Engineer: A glutamate on a proline-rich loop marks this site on the biotin carboxyl carrier protein of acetyl-CoA carboxylase from Rhodobacterales.

The target is: MAAPAPAAGSATEDPASHPGAVTSPMVGTVYMQAEPGAPAFVSVGTQVSEGDTLLIIEAMKTMNHIPAPRGGTVKRILIEDGAAVEYGAPLMIIE

The starting antibody Fv is: VH: QVQLQQSGPRLVRPSQTLSLTCAISGDSVSSPRTAWSWIRQSPSRGLEWLGRTMYLASWQDDYAVSVKSRITVNPDTSRNQFTLQLNSVTPEDTALYYCARVSPPEDDKSKLSFYWGQGTLVTVSS VL: QSALTQPASVSGSPGQSITISCTGTSSDVRKIDAVSWYQQHPDKAPKVLLYEATKRQSGVSSRFSGSKSGNTASLTISGLQAEDQADYHCSSYLDKSHLVFGGGTKLTVL

The two are predicted to dock like this:
């Protein structure tokens, strides 16, 4: 159920269940910017439109731009640059 | 310690291809997420970024719009170097050319490093 | 035509503080967060002083500091010394990876 009311303590510890969660569609390594020293694609507070690049996931020999699934404001970023992620890993919250 | 050593011609005739080499020691040109860049400097235009190559899953290139139709930056893993090729040069391409290395900003300490070569003055003239 | 504007020159006396500005022409303030500052003495390659607007490169004197406000990043040099006389450049990005430089500022120490 995509209910927005988290139970005390437990629902807030599973951010992948958050209704605004953006989750990884693949196993790979996350990069938050196009190159070293460049600005991150998004930060907390960034307003995005559907389709805007949020981050890159490198998987096998492929760079995969991960688009915003909807417009909104980035409320939380749940991964660090360079982190390894699994399928379904929570990346960020957009509301 | 990372060091960048530049080589290449100092005089190139108009319409020819300018080729410069940047040899790397203390790191690998294929180090992931490391941008191997070319930047030039002239009195009239100041510092001007030209482009870079970077290994991220595969080689990723990006070039300044002003030179995109004429430029190639190539890695050479066997010699641990990278090159600039700028085709169809004119006297406007006369400049001091620098290679540069920018490492990833993954670390909150001193991981983001920006190393410059010593520069190669290239004159484009008949 | 640069997206980053710097004053052409600034001057100061030994021991004083001076500030060099780097102003973006874009409303996207994230680009100011990615500003780097470089010192260049005559006939030498640029040397990075600061990155990410305010972070000091390892080995750089604490006399060099950075700040940002709105679409402007600033380099402040305190306790000005004769060897600080040089050109100072700022850089940031037009987009995801296209690095751009300001026009440069000549600092004269009187």
């Amino acid at each position: 159920m995509a209910a927005p009311a988290p139970a005390a303590g437990s629902a807030t510890e599973d951010p992948a269940s958050h209704p605004g969660a953006v989750t990884s569609p693949m196993v790979g390594t996350v990069y938050m910017q196009a190159e070293p020293g460049a600005p991150a694609f998004v930060s907390v507070g960034t307003q995005v439109s559907e389709g805007d690049t949020l981050l890159i996931i490198e998987a096998m020999k492929t760079m995969n731009h991960i688009p915003a699934p909807r417009g909104g404001t980035v409320k939380r970023i749940l991964i660090e640059d360079g982190a390894a992620v699994e399928y379904g890993a929570p990346l960020m919250i957009i509301e | 310690q990372v060091q960048l050593q530049q080589s290449g011609p100092r005089l190139v005739r108009p319409s020819q291809t300018l080729s410069l080499t940047c040899a790397i020691s203390g790191d690998s040109v294929s180090s992931p997420r490391t941008a191997w860049s070319w930047i030039r400097q002239s009195p009239s235009r100041g510092l001007e970024w030209l482009g870079r190559t970077m290994y991220l899953a595969s080689w990723q290139d990006d070039y300044a719009v002003s030179v995109k139709s004429r430029i190639t930056v190539n890695p050479d893993t066997s010699r641990n170097q990278f090159t600039l090729q700028l085709n169809s040069v004119t006297p406007e391409d006369t400049a001091l050319y620098y290679c540069a290395r920018v490492s990833p900003p993954e670390d909150d300490k001193s991981k983001l490093s920006f190393y410059w070569g010593q520069g190669t003055l290239v004159t484009v003239s008949s | 035509q640069s997206a980053l504007t710097q004053p052409a020159s600034v001057s100061g006396s030994p021991g004083q503080s001076i500030t060099i500005s780097c102003t973006g022409t874009s409303s996207d303030v994230r680009k100011i967060d990615a500003v780097s500052w470089y010192q260049q003495h005559p006939d030498k390659a640029p040397k990075v002083l600061l990155y990410e607007a305010t972070k000091r490169q390892s080995g750089v004197s604490s006399r060099f500091s950075g700040s940002k406000s709105g679409n402007t990043a600033s380099l402040t040099i305190s306790g000005l010394q004769a060897e600080d006389q040089a050109d100072y450049h700022c850089s940031s990005y037009l987009d995801k990876s296209h690095l751009v430089f300001g026009g440069g500022t000549k600092l004269t120490v009187l």

How do they meet?

Analyst: All structures and binding effects here come from computation, not measurement. Numbering is sequential along each chain; antibody residues carry VH or VL, and the rest are the target's. That glutamate, Glu35, pairs with VH Arg52. VL Tyr93 lies along the same loop, while VH Leu56 rests on the strand residues Tyr31 and Met63.

Engineer: What does VH p.Lys109Leu/VL p.Lys96Asn do? VH Lys109 has no lasting contact, and VL Lys96 grazes Ala34, Ala38 and Phe41.

Analyst: It is predicted to be beneficial and becomes the running best. VL Asn96 settles against Phe41, VL Arg30 gains a hydrogen bond to the Ala40 backbone, and VH Leu109 stays free. The contacts suggest a VL effect, but neither mutation is isolated.

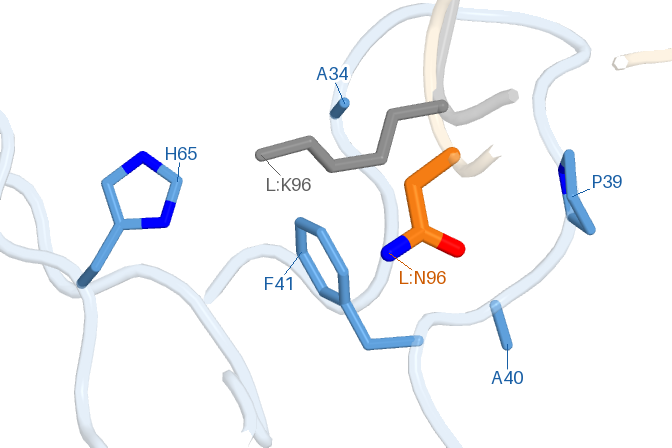
VL p.Lys96Asn near Ala40 and Phe41, with the old side chain gray, the new orange and target residues blue. Dashes in these pictures mark polar contacts in a single prediction; the description keeps to bonds found in a majority of the models.

Engineer: In CDR-L3, VL Tyr93 hydrogen-bonds to Glu35 and covers Gly37, Ala38 and Pro39. What about VL p.Tyr93Val?

Analyst: That is expected to reduce affinity sharply. No reliable binding arrangement emerges, probably because valine is too short to span the loop as tyrosine does.

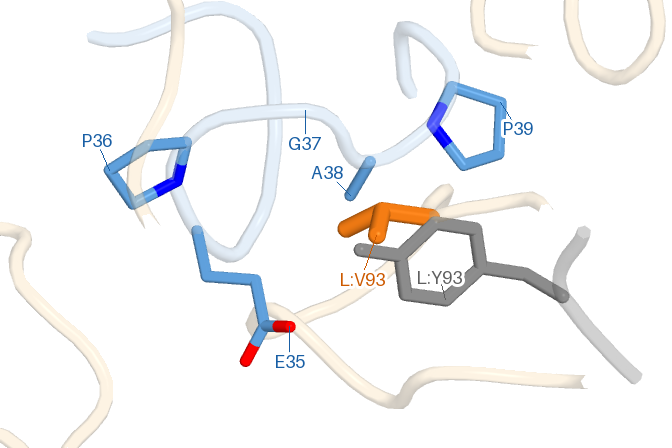
VL p.Tyr93Val overlaid on the earlier pose, beside Glu35 through Pro39.

Engineer: And VH p.Pro32Arg/VL p.Asp33Glu, where neither original residue holds a contact?

Analyst: The pair is expected to enhance affinity and is carried forward. VH Arg32, in CDR-H1, hydrogen-bonds to Tyr31 and forms a salt bridge with Glu58, while VL Glu33 remains unengaged. The new charge pairing is a plausible cause, though the mutations come together.

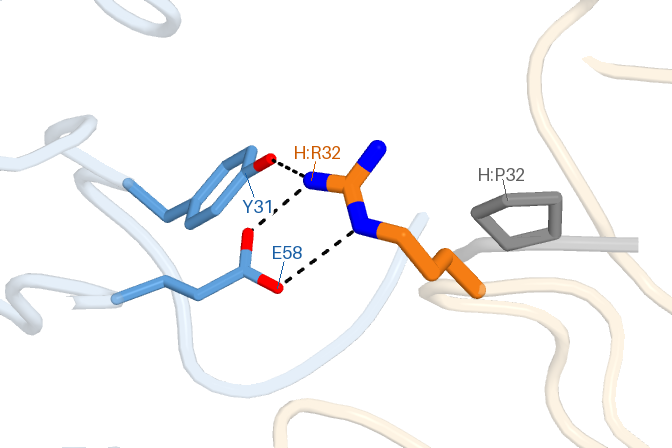
VH p.Pro32Arg with Tyr31 and Glu58.

Engineer: VH Gln60 touches Met63, and VL Ala34 touches Pro39. How does VH p.Gln60Leu/VL p.Ala34Tyr fare?

Analyst: It is predicted to be strongly deleterious. Both contacts persist and VL Tyr34 adds Ala38, but hydrogen bonds disappear between VL Arg30 and the Phe41 backbone and between VL Tyr93 and Glu35. Either mutation might disturb the fit.

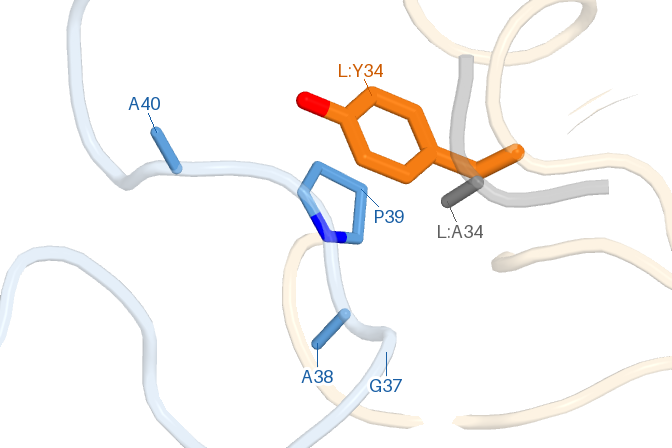
VL p.Ala34Tyr beside Ala38 and Pro39.

Engineer: VH Leu56, in CDR-H2, now sits against Tyr31, Glu58 and Met63. What happens with VH p.Leu56Tyr?

Analyst: This mutant is predicted to be very harmful, and its placement becomes uncertain. The space on the strands probably suits leucine but cannot take a long, rigid aromatic group.

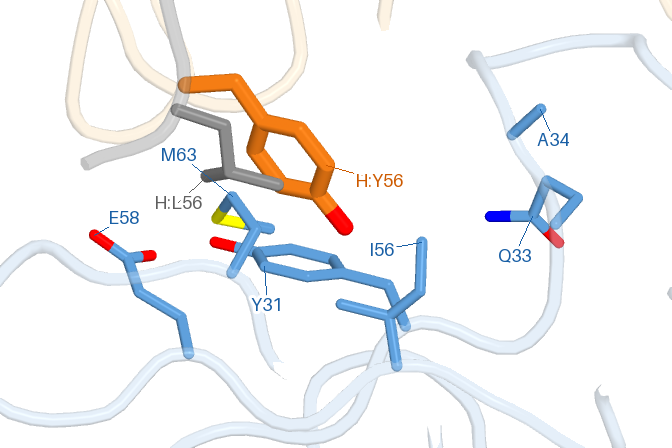
VH p.Leu56Tyr among Tyr31, Glu58 and Met63.

Engineer: Take VH p.Arg32Lys/VH p.Leu112Ile. The arginine engages Tyr31 and Glu58, and the leucine meets Pro36.

Analyst: Together they are expected to reduce affinity. Lysine keeps the salt bridge but loses the Tyr31 hydrogen bond, isoleucine shifts to Gly37, and VL Asn96 leaves Phe41. Arginine's broad tip may serve both partners better, although the altered packing could also matter.

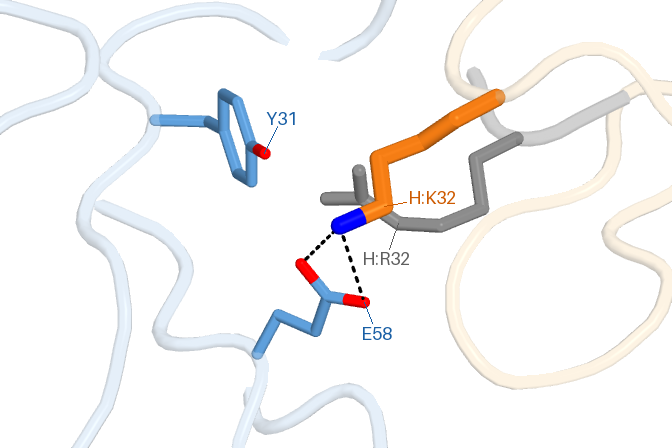
VH p.Arg32Lys facing Tyr31 and Glu58.

Engineer: What of VH p.Arg32Pro/VH p.Ala57Gly? It changes that same arginine and an alanine lying against Lys61, Thr62 and Met63.

Analyst: It is predicted to be deleterious. Proline holds no contact, and glycine only brushes Glu58 and Lys61. VH Arg33 also loses its bond to the Gln33 backbone, and VH Leu56 leaves Glu58. Lost polar contacts and thinner packing may both contribute.

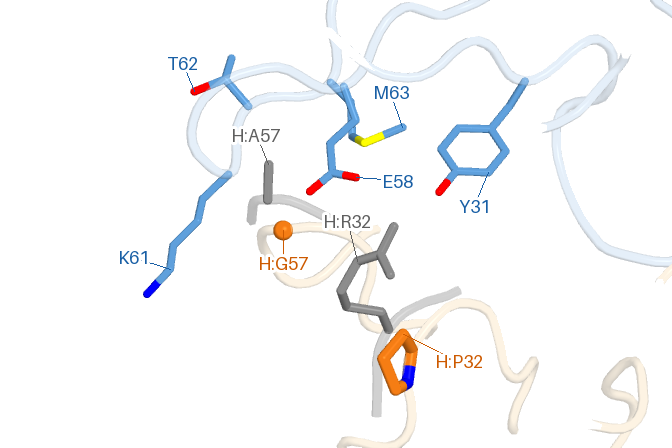
VH p.Arg32Pro/VH p.Ala57Gly with Tyr31, Glu58 and Lys61 through Met63.

Engineer: In CDR-H3, VH Ser103 hardly reaches Pro36. How about VH p.Ser103Phe?

Analyst: The mutation is predicted to be harmful. Phenylalanine covers Pro36 and Gly37, but VH Leu112 loses Pro36 and VL Asn96 moves from Phe41 to Pro39. The ring seems to make its contacts at the expense of existing ones.

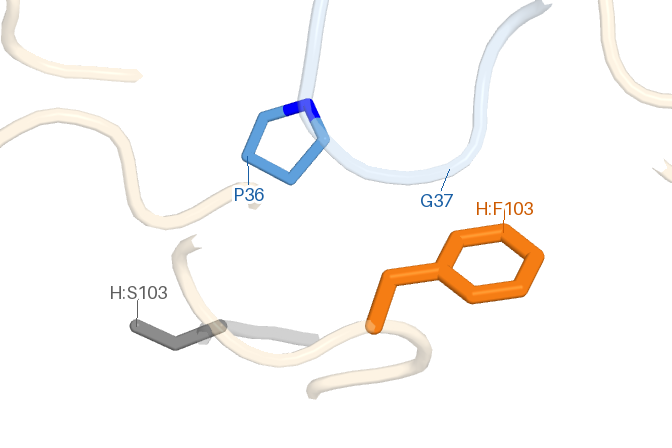
VH p.Ser103Phe near Pro36 and Gly37, with the old binder overlaid on the new pose.

Engineer: And VL p.Lys31Trp/VL p.Asn96Met? The lysine has no stable partner, while the asparagine rests on Phe41.

Analyst: They are expected to reduce affinity greatly. Tryptophan skims Pro39, and methionine takes Pro39 in place of Phe41. VL Arg30 and VH Arg33 lose their backbone bonds to Ala40 and Gln33, respectively. Those losses apparently outweigh gains that include a salt bridge from VH Arg33 to Asp81.

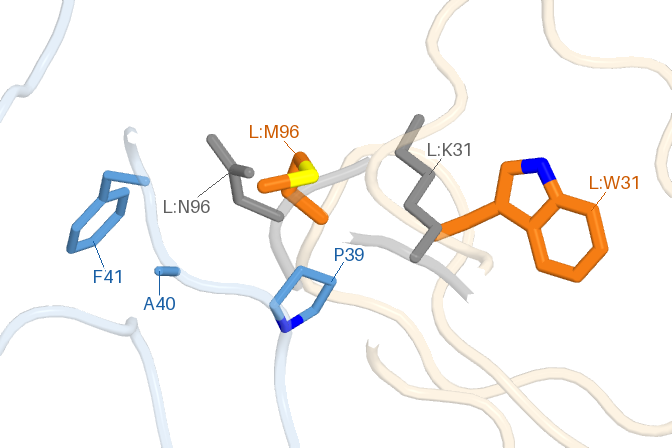
VL p.Lys31Trp/VL p.Asn96Met around Pro39, Ala40 and Phe41.

Engineer: VH p.Leu112Phe/VL p.Tyr93Arg changes the leucine on Pro36 and the tyrosine on Glu35 and Gly37 through Pro39. What follows?

Analyst: The combination is predicted to be highly deleterious, with no dependable model of the complex. Losing tyrosine's flat face is a likely cause, though phenylalanine may add crowding.

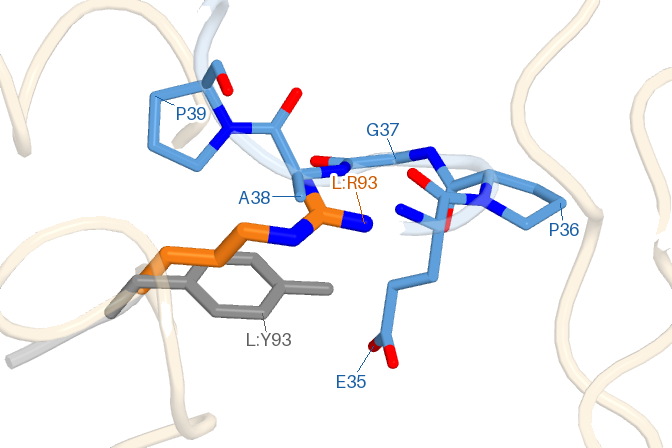
VL p.Tyr93Arg superimposed on the earlier pose, along Glu35 through Pro39.

Engineer: What about VL p.Lys31Asn/VL p.Tyr93His, replacing the free lysine and that same loop-covering tyrosine?

Analyst: This too is predicted to be very harmful, and the antibody cannot be placed with confidence. Histidine's smaller, more polar ring may cover the loop poorly, but its effect is not separated from asparagine's.

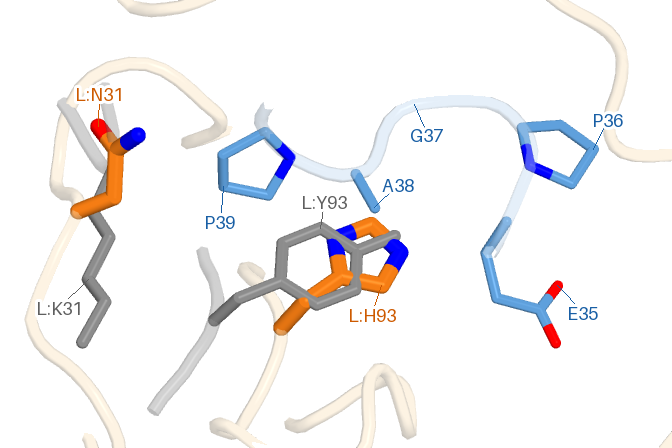
VL p.Lys31Asn/VL p.Tyr93His with Glu35 through Pro39.

Engineer: VH Pro104, in CDR-H3, leans on Pro36. What does VH p.Pro104Lys give?

Analyst: It is predicted to be helpful and joins the running best. Lysine hydrogen-bonds to Gln33 and forms a salt bridge with Asp81, which probably explains the gain. VH Val102 picks up Pro36, and VH Leu112 adds Gly37. There are apparent costs: VH Arg33 releases Gln33 and Pro36, VL Tyr93 loses its Glu35 bond, and the framework's VH Asp62 approaches the like-charged Glu35.

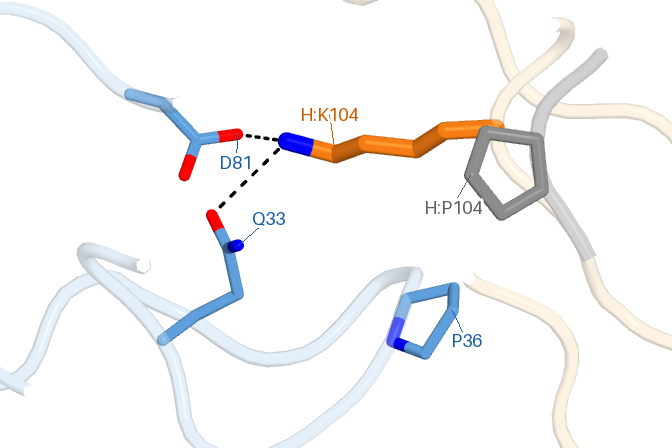
VH p.Pro104Lys with Gln33, Pro36 and Asp81.

Engineer: Consider VH p.Leu56Ile/VH p.Ala57Val. The leucine contacts Tyr31, Glu58 and Met63, and the alanine Lys61 through Met63.

Analyst: That mutant is expected to reduce affinity. Isoleucine keeps the same partners, while valine trades Met63 for Glu58. The contacts explain little, though adjacent beta-branched residues may fit awkwardly.

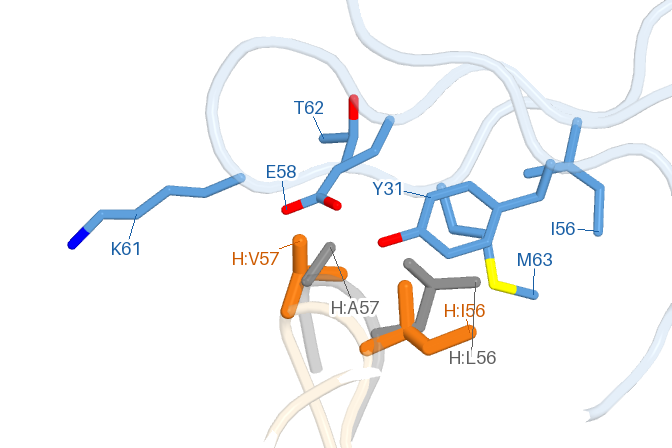
VH p.Leu56Ile/VH p.Ala57Val against Tyr31, Glu58 and Lys61 through Met63.

Engineer: How does VH p.Arg33Phe/VH p.Ala57Leu compare? This arginine rests on Tyr31, and the alanine again on Lys61 through Met63.

Analyst: It is predicted to be severely deleterious. Yet both residues touch more: phenylalanine adds Gln33 through Pro36, and leucine adds Glu58 and Met60. Extra bulk, or losing a positive charge near an acidic surface, could be responsible.

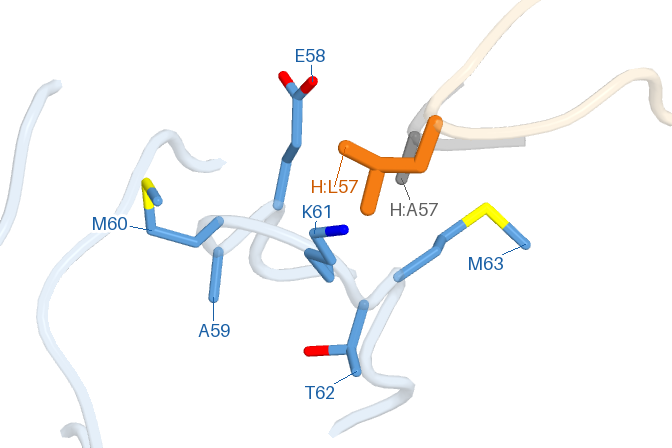
VH p.Ala57Leu beside Glu58 through Met63.

Engineer: In CDR-L1, VL Ala34 touches Pro39. And VL p.Ala34Trp?

Analyst: It is predicted to be neutral, so the running best keeps alanine. Tryptophan still meets Pro39. VL Tyr93 gains a backbone bond to Gly37 as VL Arg30 loses one to Phe41, perhaps an even trade. Size alone at this position therefore seems unlikely to explain the earlier mutant containing VL Tyr34.

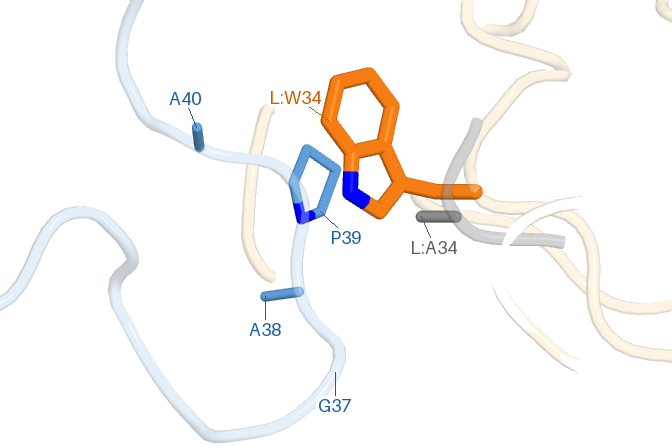
VL p.Ala34Trp near Gly37 through Ala40.

Engineer: What about VH p.Ala57Asp/VH p.Leu112Ile? The alanine contacts Lys61 through Met63, and the leucine Pro36 and Gly37.

Analyst: These are expected to reduce affinity substantially. Aspartate bonds to the Met63 backbone, but VH Leu56 loses Tyr31 and Glu58, and isoleucine scarcely reaches Gly37. An acid near Glu58 may be repelled, with looser loop packing adding to the cost.

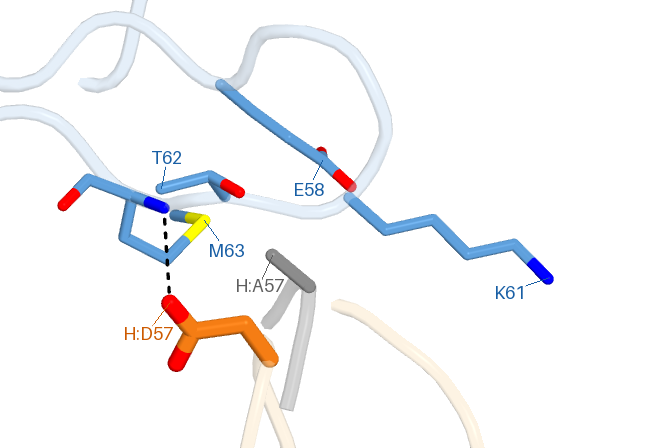
VH p.Ala57Asp with Glu58 and Lys61 through Met63.

Engineer: And VH p.Arg32Glu/VL p.Tyr93Arg? The arginine holds Tyr31 and Glu58, while the tyrosine covers Gry37 through Pro39.

Analyst: The pair is predicted to be extremely harmful, leaving no trustworthy pose. Glutamate probably repels Glu58, and arginine may fail to replace tyrosine's packing on Gly37 through Pro39. Their shares cannot be separated.

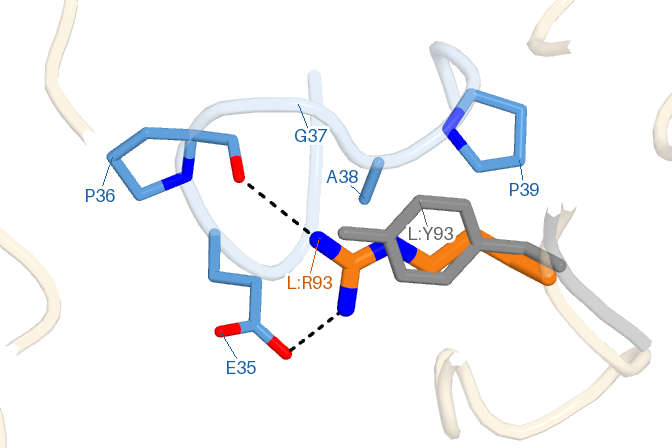
VL p.Tyr93Arg alongside Glu35 through Pro39.

Engineer: Which design ranks highest overall?

Analyst: The one carrying VH p.Pro32Arg/VH p.Pro104Lys/VH p.Lys109Leu/VL p.Asp33Glu/VL p.Lys96Asn. That set is expected to enhance affinity greatly over the start, and its interface is modelled with confidence.

Its sequence is: VH: QVQLQQSGPRLVRPSQTLSLTCAISGDSVSSRRTAWSWIRQSPSRGLEWLGRTMYLASWQDDYAVSVKSRITVNPDTSRNQFTLQLNSVTPEDTALYYCARVSKPEDDLSKLSFYWGQGTLVTVSS VL: QSALTQPASVSGSPGQSITISCTGTSSDVRKIEAVSWYQQHPDKAPKVLLYEATKRQSGVSSRFSGSKSGNTASLTISGLQAEDQADYHCSSYLDNSHLVFGGGTKLTVL

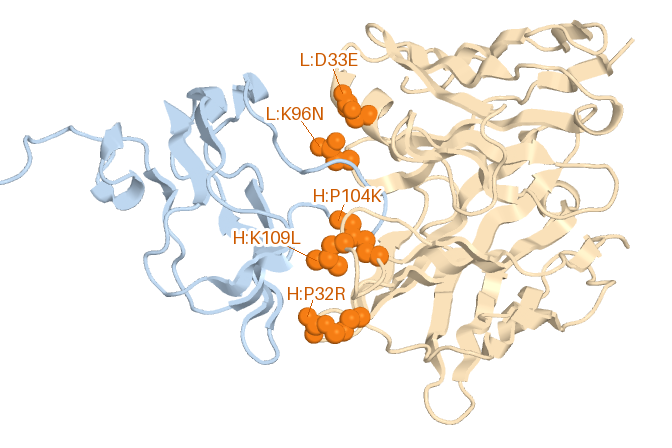
The whole final complex, with the target pale blue, the binder pale orange and side chains that differ from the start as orange spheres.

Engineer: So what does this target want from a binder?

Analyst: The predictions favor long, positive side chains facing its acids: VH Arg32 at Glu58, VH Arg52 at Glu35 and VH Lys104 at Asp81. Only the lysine's benefit is isolated. Along Pro36 through Pro39, they favor the broad ring of VL Tyr93, whose packing seems more important than its hydrogen bond, with leucine at VH 112. Just beyond, VL Arg30 bonds to the Ala40 and Phe41 backbone. On the strands, the preferred pair is a medium aliphatic residue and a small one, VH Leu56 and VH Ala57.

They argue against replacing VL Tyr93, putting tyrosine at VH 56 or putting phenylalanine at VH 103. Paired mutations also caution against acids near Glu58 and extra bulk at VH 57. Added contact alone does not improve predicted affinity, especially when it displaces contacts already there.